Researcher: The target is an archaeal TIGR04076 family protein: MEILLKNVYVGIFINHVFYQDAVIEMIDMHEVKITVLKRFHPSDVFEKSPATPVEPMGACGAFADGQEFISKGGVMPKEFPCTTAWITLYPNVRVLSFGGDIPWFKEKRVSITCCPDGLRPVIFKVERI

The starting binder is an antibody Fv: VH: QVQLQESGPGLVKPSETLSLTCTVSGFSISSYHWHWVRQAPGKGLEWLGVIYENGATNYNTPFTSRLTISVDTSKNQFSLKLSSVTAADTAVYYCARKNGSAFDHWGQGTLVTVSS VL: EIVLTQSPDFQSVTPKEKVTITCRASQSISKDFHWYQQKPDQSPKLLIKHATTLQSGIPSRFSGSGSGTDFTLTINSLEAEDAATYYCQQVAAFPLTFGQGTKLEIK

In silico complex, binder last:
Amino acid sequence: MEILLKNVYVGIFINHVFYQDAVIEMIDMHEVKITVLKRFHPSDVFEKSPATPVEPMGACGAFADGQEFISKGGVMPKEFPCTTAWITLYPNVRVLSFGGDIPWFKEKRVSITCCPDGLRPVIFKVERI
Amino acid sequence: QVQLQESGPGLVKPSETLSLTCTVSGFSISSYHWHWVRQAPGKGLEWLGVIYENGATNYNTPFTSRLTISVDTSKNQFSLKLSSVTAADTAVYYCARKNGSAFDHWGQGTLVTVSS
Amino acid sequence: EIVLTQSPDFQSVTPKEKVTITCRASQSISKDFHWYQQKPDQSPKLLIKHATTLQSGIPSRFSGSGSGTDFTLTINSLEAEDAATYYCQQVAAFPLTFGQGTKLEIK
Repeated sequence: MEILLKNVYVGIFINHVFYQDAVIEMIDMHEVKITVLKRFHPSDVFEKSPATPVEPMGACGAFADGQEFISKGGVMPKEFPCTTAWITLYPNVRVLSFGGDIPWFKEKRVSITCCPDGLRPVIFKVERI
Repeated sequence: QVQLQESGPGLVKPSETLSLTCTVSGFSISSYHWHWVRQAPGKGLEWLGVIYENGATNYNTPFTSRLTISVDTSKNQFSLKLSSVTAADTAVYYCARKNGSAFDHWGQGTLVTVSS
Repeated sequence: EIVLTQSPDFQSVTPKEKVTITCRASQSISKDFHWYQQKPDQSPKLLIKHATTLQSGIPSRFSGSGSGTDFTLTINSLEAEDAATYYCQQVAAFPLTFGQGTKLEIK
């Protein structure tokens, strides 16, 4: 019942947050902090690049080391500079924002993941706060 | 060939808004990250902020309340607005393209003087 | 904020001599570091990217070295047109920052 009503809220308010019979049951949506832990240079990943970039590459210029972002309601932060990286972060953000934990880490509330760039990945820590 | 050109008023009164436009030719503005940098007379370079292809922005800390960078993809232009200017905002303003992590193309720069 | 400190602030140099300019970062920035040249009344021009990679079209007398916190720009045989102000830049952390500049003059 509770889970079904929470899912209905979205479509409706809908109707206004659907506050009548199905009180807007706050799905326990936590804020999620995203931290840039490390940006790899291609030479950190491969001694010899498996493909030749059109221009010489360094680490990703969209992010800086230690940069932080907050996702509210499971949504990409307004200042998040790379939609492609968001696509790979989103599954982790969604699990954590609903109060879930990533089962292969001993620590609760965290995931370590990366952007989809295989030549110079950016490593992120994703934390429920 | 990529070219950048700043345009806008060279004189702005204190407390008003400084407004500049950078016109980009040779490449689609949607393909790179676009920056504003300024240089007060006789001083060094100061990074102001960036706009990304998805419209997200990042501003240097002293400017977060006064600076707006925006893009008009239909005109292949991006713009700077700096509100509540003072004499300290007198500078040459440059637009620049970031390719990878370096600024490989710069506009000519335009002097903006803040004076009564 | 990462501070970049250049040395010297100013240098007067005889043509054909070797010139060395240093830039020190307040924390490690790996090779997220670039050098720019700015001649009087001109916009900056990219010289060296990623600390060591010479930009296309820049004379081979320019070179860069370093990683981490200590970086060096070298001009092996100074030409008259090399009289300019040189800036280092870091892009490892926001805000992006430049060194204070090193002005080279010809004697």

Where do they meet?

Modeller: Mostly on target loops, from Glu55 to Asp65 and around Pro81, with Arg39 contributing from a strand. Binder residues carry H: for the heavy chain or L: for the light, and target residues have no prefix. Numbering is sequential along each chain, without an antibody scheme. All structures and outcomes here are computed predictions, untested by experiment.

Researcher: H:Thr57, in CDR-H2, only grazes Glu79. After H:T57Y, does binding go down?

Modeller: Yes, predicted binding goes down, so the starting design stays. The variant has no reliable pose, which leaves the cause unclear.

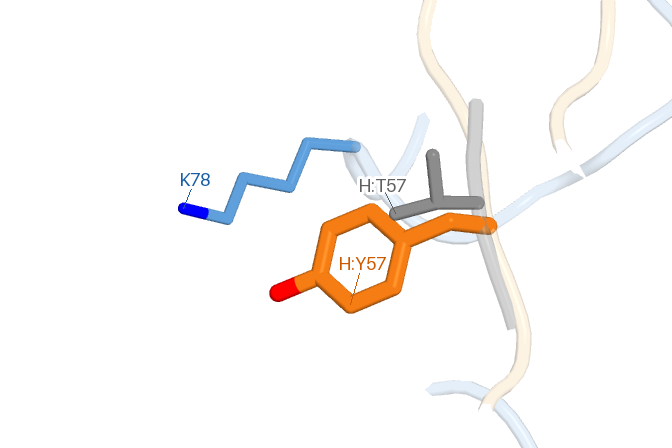
H:T57Y near Lys78, with the old side chain gray, the new one orange and target residues blue. Only one of the repeated predictions is pictured each time, with dashes for its possible hydrogen bonds; the text goes by what most predictions agree on, which may be fewer bonds.

Researcher: L:Lys31, in CDR-L1, brushes His41. Does L:K31S reduce affinity?

Modeller: Yes, modelled affinity seems to decrease, and lysine is kept. Serine removes length and positive charge, but without a trustworthy pose I cannot say which matters.

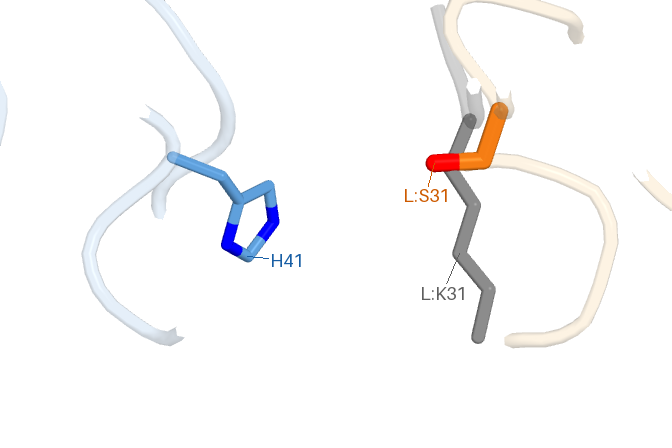
L:K31S beside His41.

Researcher: H:Tyr52, in CDR-H2, rests against Ala62 and Pro81 and hydrogen-bonds to the Ala62 backbone. What happens with H:Y52F?

Modeller: Predicted binding improves, making this the best design so far. Phenylalanine keeps both packing contacts without the hydrogen bond. Elsewhere, H:Asn54 settles against Pro81 and H:Lys98 loses its packing against Gly61. This nonpolar patch probably needs only the ring, and the hydroxyl may not repay the cost of shedding water.

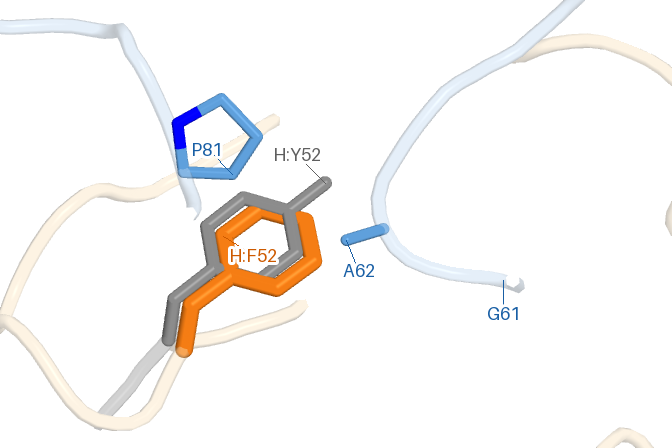
H:Y52F with Gly61, Ala62 and Pro81.

Researcher: H:Gly100, in CDR-H3, makes no lasting target contact. What's the verdict on H:G100D?

Modeller: Favourable: computed binding improves, and the replacement is carried forward. Aspartate lies against Met57, hydrogen-bonds to the Gly58 backbone and forms a salt bridge with Arg120. The gain plausibly comes from a carboxylate reaching partners that glycine cannot.

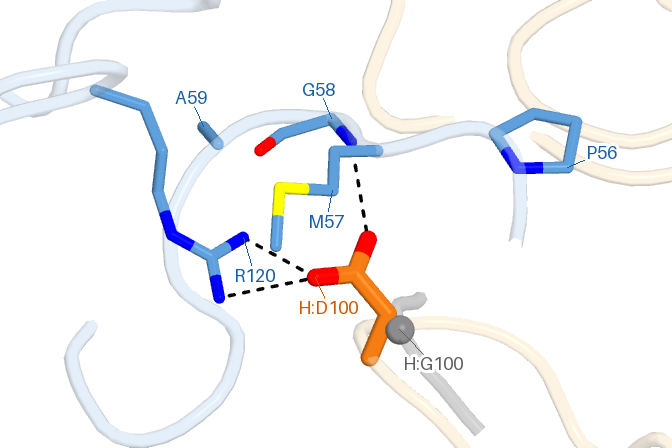
H:G100D with Met57, Gly58 and Arg120.

Researcher: In CDR-H3, H:Lys98 hydrogen-bonds to the Gly61 backbone and H:Asn99 to Glu55. In CDR-L3, L:Ala93 skims Ala64. Characterise the outcome of H:K98Q, H:N99R and L:A93R together.

Modeller: Improved binding is predicted, and all three join the best design so far. H:Gln98 keeps the Gly61 bond, H:Arg99 packs and forms a salt bridge with Glu55, and L:Arg93 lies along Asp65, bonding to its backbone. L:Lys49 also regains a salt bridge with Glu55, while H:His33 loses its packing against Ala62. Arginines may suit these acidic loops, but no single replacement can take the credit.

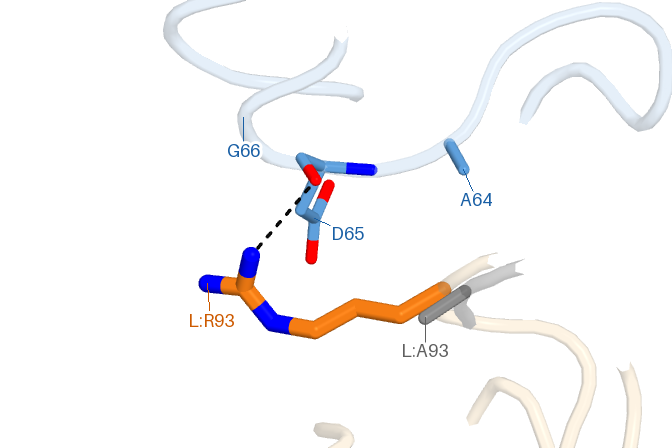
L:A93R with Ala64, Asp65 and Gly66.

Researcher: L:Asp32, in CDR-L1, has a salt bridge with Arg39 and a hydrogen bond to His41, but sits near the like charge of Asp65. Does binding drop after L:D32N?

Modeller: Yes, it is predicted to drop, so aspartate stays. Asparagine makes only faint contact with Arg39, His41, Ala59 and Asp65. Losing the salt bridge and hydrogen bond apparently outweighs any relief from repulsion.

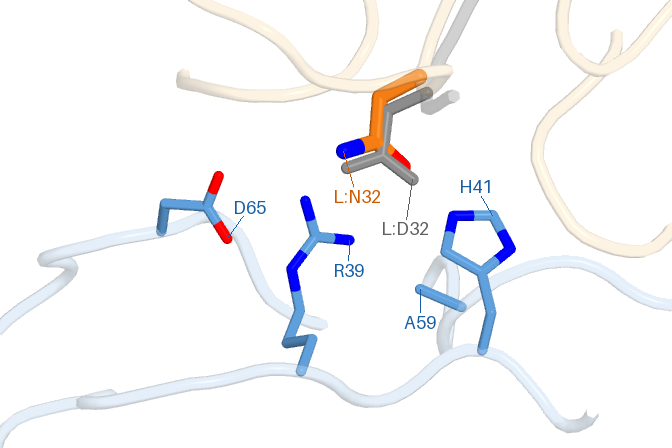
L:D32N among Arg39, His41, Ala59 and Asp65.

Researcher: Does L:D32R, reversing the charge of that same Arg39 partner, reduce affinity?

Modeller: Yes, computed affinity seems to decrease sharply, and the variant is set aside. No dependable pose emerges, though a long, positive side chain could crowd the site and repel Arg39.

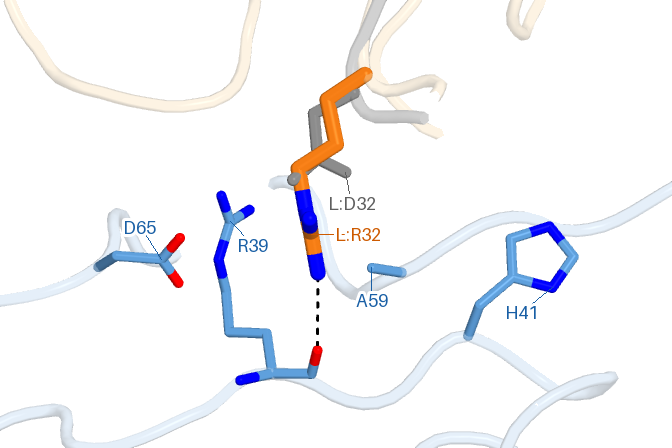
L:D32R among Arg39, His41, Ala59 and Asp65.

Researcher: What happens if we go with L:D32E, lengthening the acid that contacts Arg39 and His41?

Modeller: Predicted binding gets much weaker, so L:Asp32 remains. Glutamate keeps the Arg39 salt bridge but loses the His41 bond. Since both longer residues fare worse than asparagine, I infer that this position needs a short side chain, with negative charge helping when the size fits.

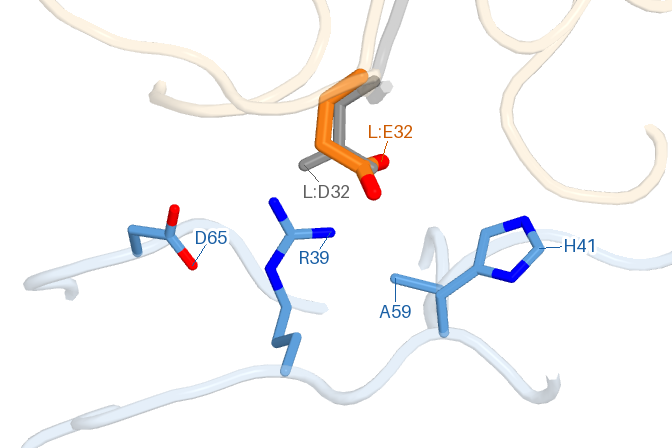
L:D32E among Arg39, His41, Ala59 and Asp65.

Researcher: L:Val91, in CDR-L3, just reaches Arg39. What's the verdict on L:V91T?

Modeller: Unfavourable, with weaker binding expected, so valine stays. Threonine touches Arg39 just as lightly, while elsewhere the salt bridge between L:Lys49 and Glu55 disappears. The local contacts don't explain the result.

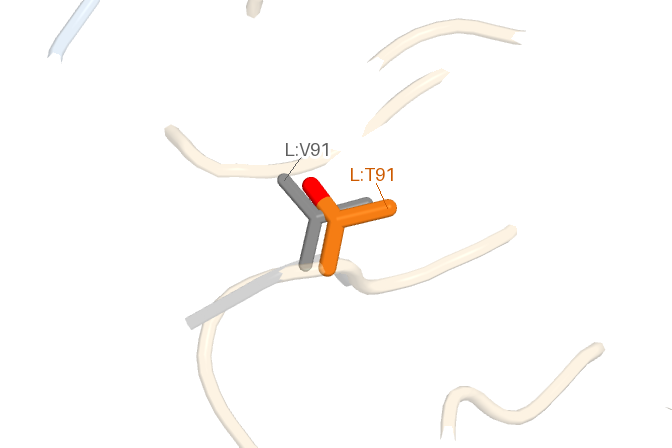
L:V91T, with no target residue close enough to draw.

Researcher: H:Ala56, in CDR-H2, sits against Glu79. Characterise the outcome of H:A56D.

Modeller: Severely impaired binding is predicted, and alanine is retained. The variant cannot be placed with confidence, but putting a carboxylate beside Glu79 probably causes repulsion.

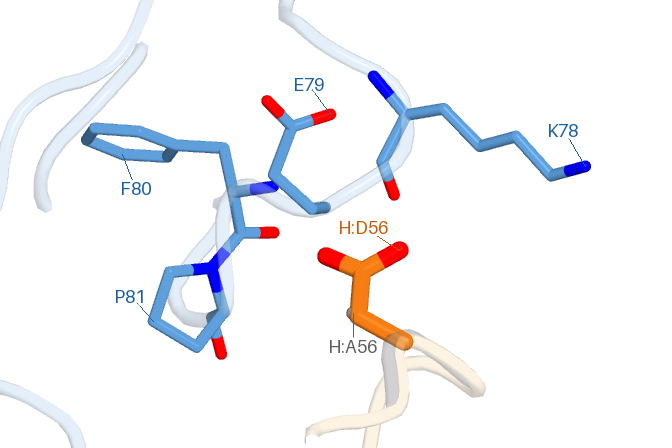
H:A56D laid onto the earlier design's pose, with Lys78, Glu79, Phe80 and Pro81.

Researcher: Nearby, H:Asn54 hydrogen-bonds to the backbones of Phe80 and Pro81 and leans on the proline. After H:N54Y, does binding go down?

Modeller: Yes, modelled binding goes down steeply, so asparagine stays. Tyrosine trades those contacts for packing against Thr83, and H:His33 returns to Ala62. A bulky ring seems a poor substitute for a small amide that bonds to the target's backbone.

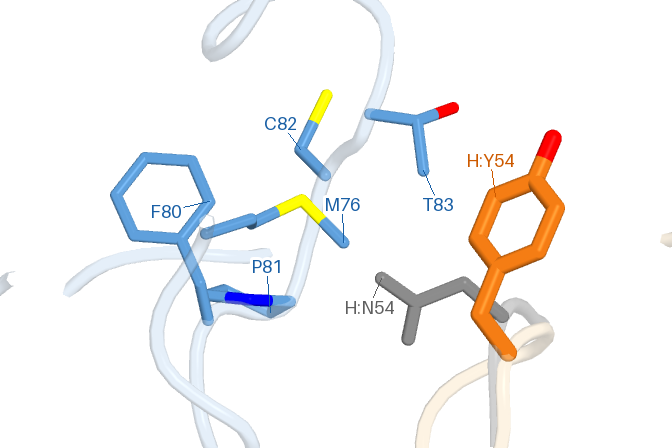
H:N54Y with Phe80, Pro81 and Thr83.

Researcher: H:Ala102, in CDR-H3, has no consistent contact with the target. Does H:A102Y reduce affinity?

Modeller: No, predicted affinity seems to increase, and this becomes the best design so far. Tyrosine only brushes Glu55 and Pro56, and H:Arg99 loses its salt bridge with Glu55. The ring might steady its own loop, but the contacts don't account for the gain.

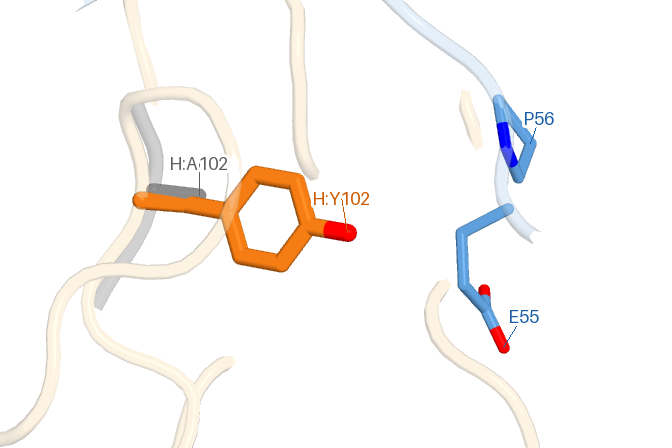
H:A102Y near Glu55 and Pro56.

Researcher: L:His50, in CDR-L2, lies over Met57 and Gly58 and hydrogen-bonds to the Gly58 backbone. What happens with L:H50Y?

Modeller: Nothing really; computed binding is roughly unchanged, and histidine stays. Tyrosine preserves those contacts and adds packing against His41. Either polar ring appears able to do the job.

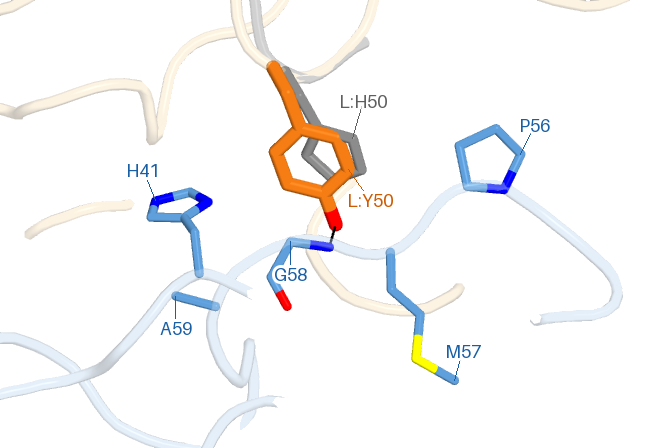
L:H50Y with His41, Met57 and Gly58.

Researcher: H:His33, in CDR-H1, grazes Ala62. H:Asn54 now bonds to Thr83 and the Phe80 backbone while resting on Pro81. The framework's L:Lys49 pairs with Glu55 and lies against Pro56. What's the verdict on H:H33D, H:N54Q and L:K49P together?

Modeller: Unfavourable, with weaker predicted binding, so none is kept. H:Asp33 has no stable contact, H:Gln54 holds Phe80 and Pro81 but loses Thr83, and L:Pro49 keeps Pro56 without the salt bridge. H:Asp100 gains packing against Met57 and a backbone bond with Gly61, and H:Tyr102 bonds to the Pro56 backbone. The lost polar contacts may outweigh these gains, but the replacements cannot be judged separately.

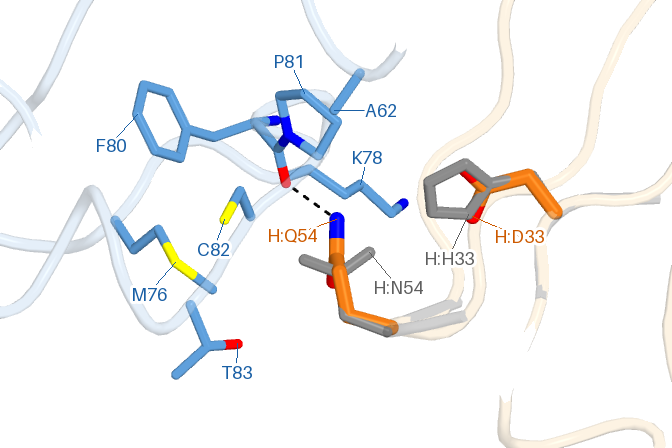
H:N54Q and H:H33D with Ala62, Phe80, Pro81 and Thr83.

Researcher: Which design is best overall?

Modeller: The one combining H:Y52F, H:K98Q, H:N99R, H:G100D, H:A102Y and L:A93R. It is predicted to bind far better than the start, with a confidently modelled interface. Its sequence is: VH: QVQLQESGPGLVKPSETLSLTCTVSGFSISSYHWHWVRQAPGKGLEWLGVIFENGATNYNTPFTSRLTISVDTSKNQFSLKLSSVTAADTAVYYCARQRDSYFDHWGQGTLVTVSS VL: EIVLTQSPDFQSVTPKEKVTITCRASQSISKDFHWYQQKPDQSPKLLIKHATTLQSGIPSRFSGSGSGTDFTLTINSLEAEDAATYYCQQVARFPLTFGQGTKLEIK

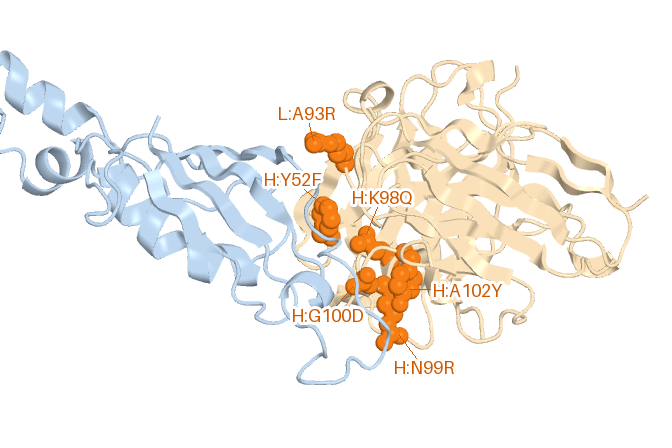
The whole final complex, with the target pale blue, the binder pale orange and side chains that differ from the start as orange spheres.

Researcher: What does this target want from a binder?

Modeller: The predictions favour short acids facing its arginines: L:Asp32 at Arg39, and H:Asp100 at Arg120 and the Gly58 backbone. Around Ala62 and Pro81 they favour the nonpolar ring of H:Phe52, with the small amide of H:Asn54 bonding to Phe80 and Thr83, and uncharged H:Ala56 beside Glu79.

H:Gln98 at Gly61, H:Arg99 at Glu55 and L:Arg93 at Asp65 are supported as a group, and H:Tyr102 helps for unclear reasons. Histidine or tyrosine serves at L:50, over Met57 and Gly58. L:Lys49 at Glu55, L:Thr53 at Pro56, L:Ala92 at Asp65 and L:Phe94 at Ala64 and Gln67 complete the interface, though none is varied alone.

Above all, the predictions argue against a longer side chain at L:32, an acid at H:56 and a bulky ring at H:54. They also disfavour neutralising L:Asp32, and caution against assuming that lightly touching residues such as H:Thr57, L:Lys31 and L:Val91 are free to change.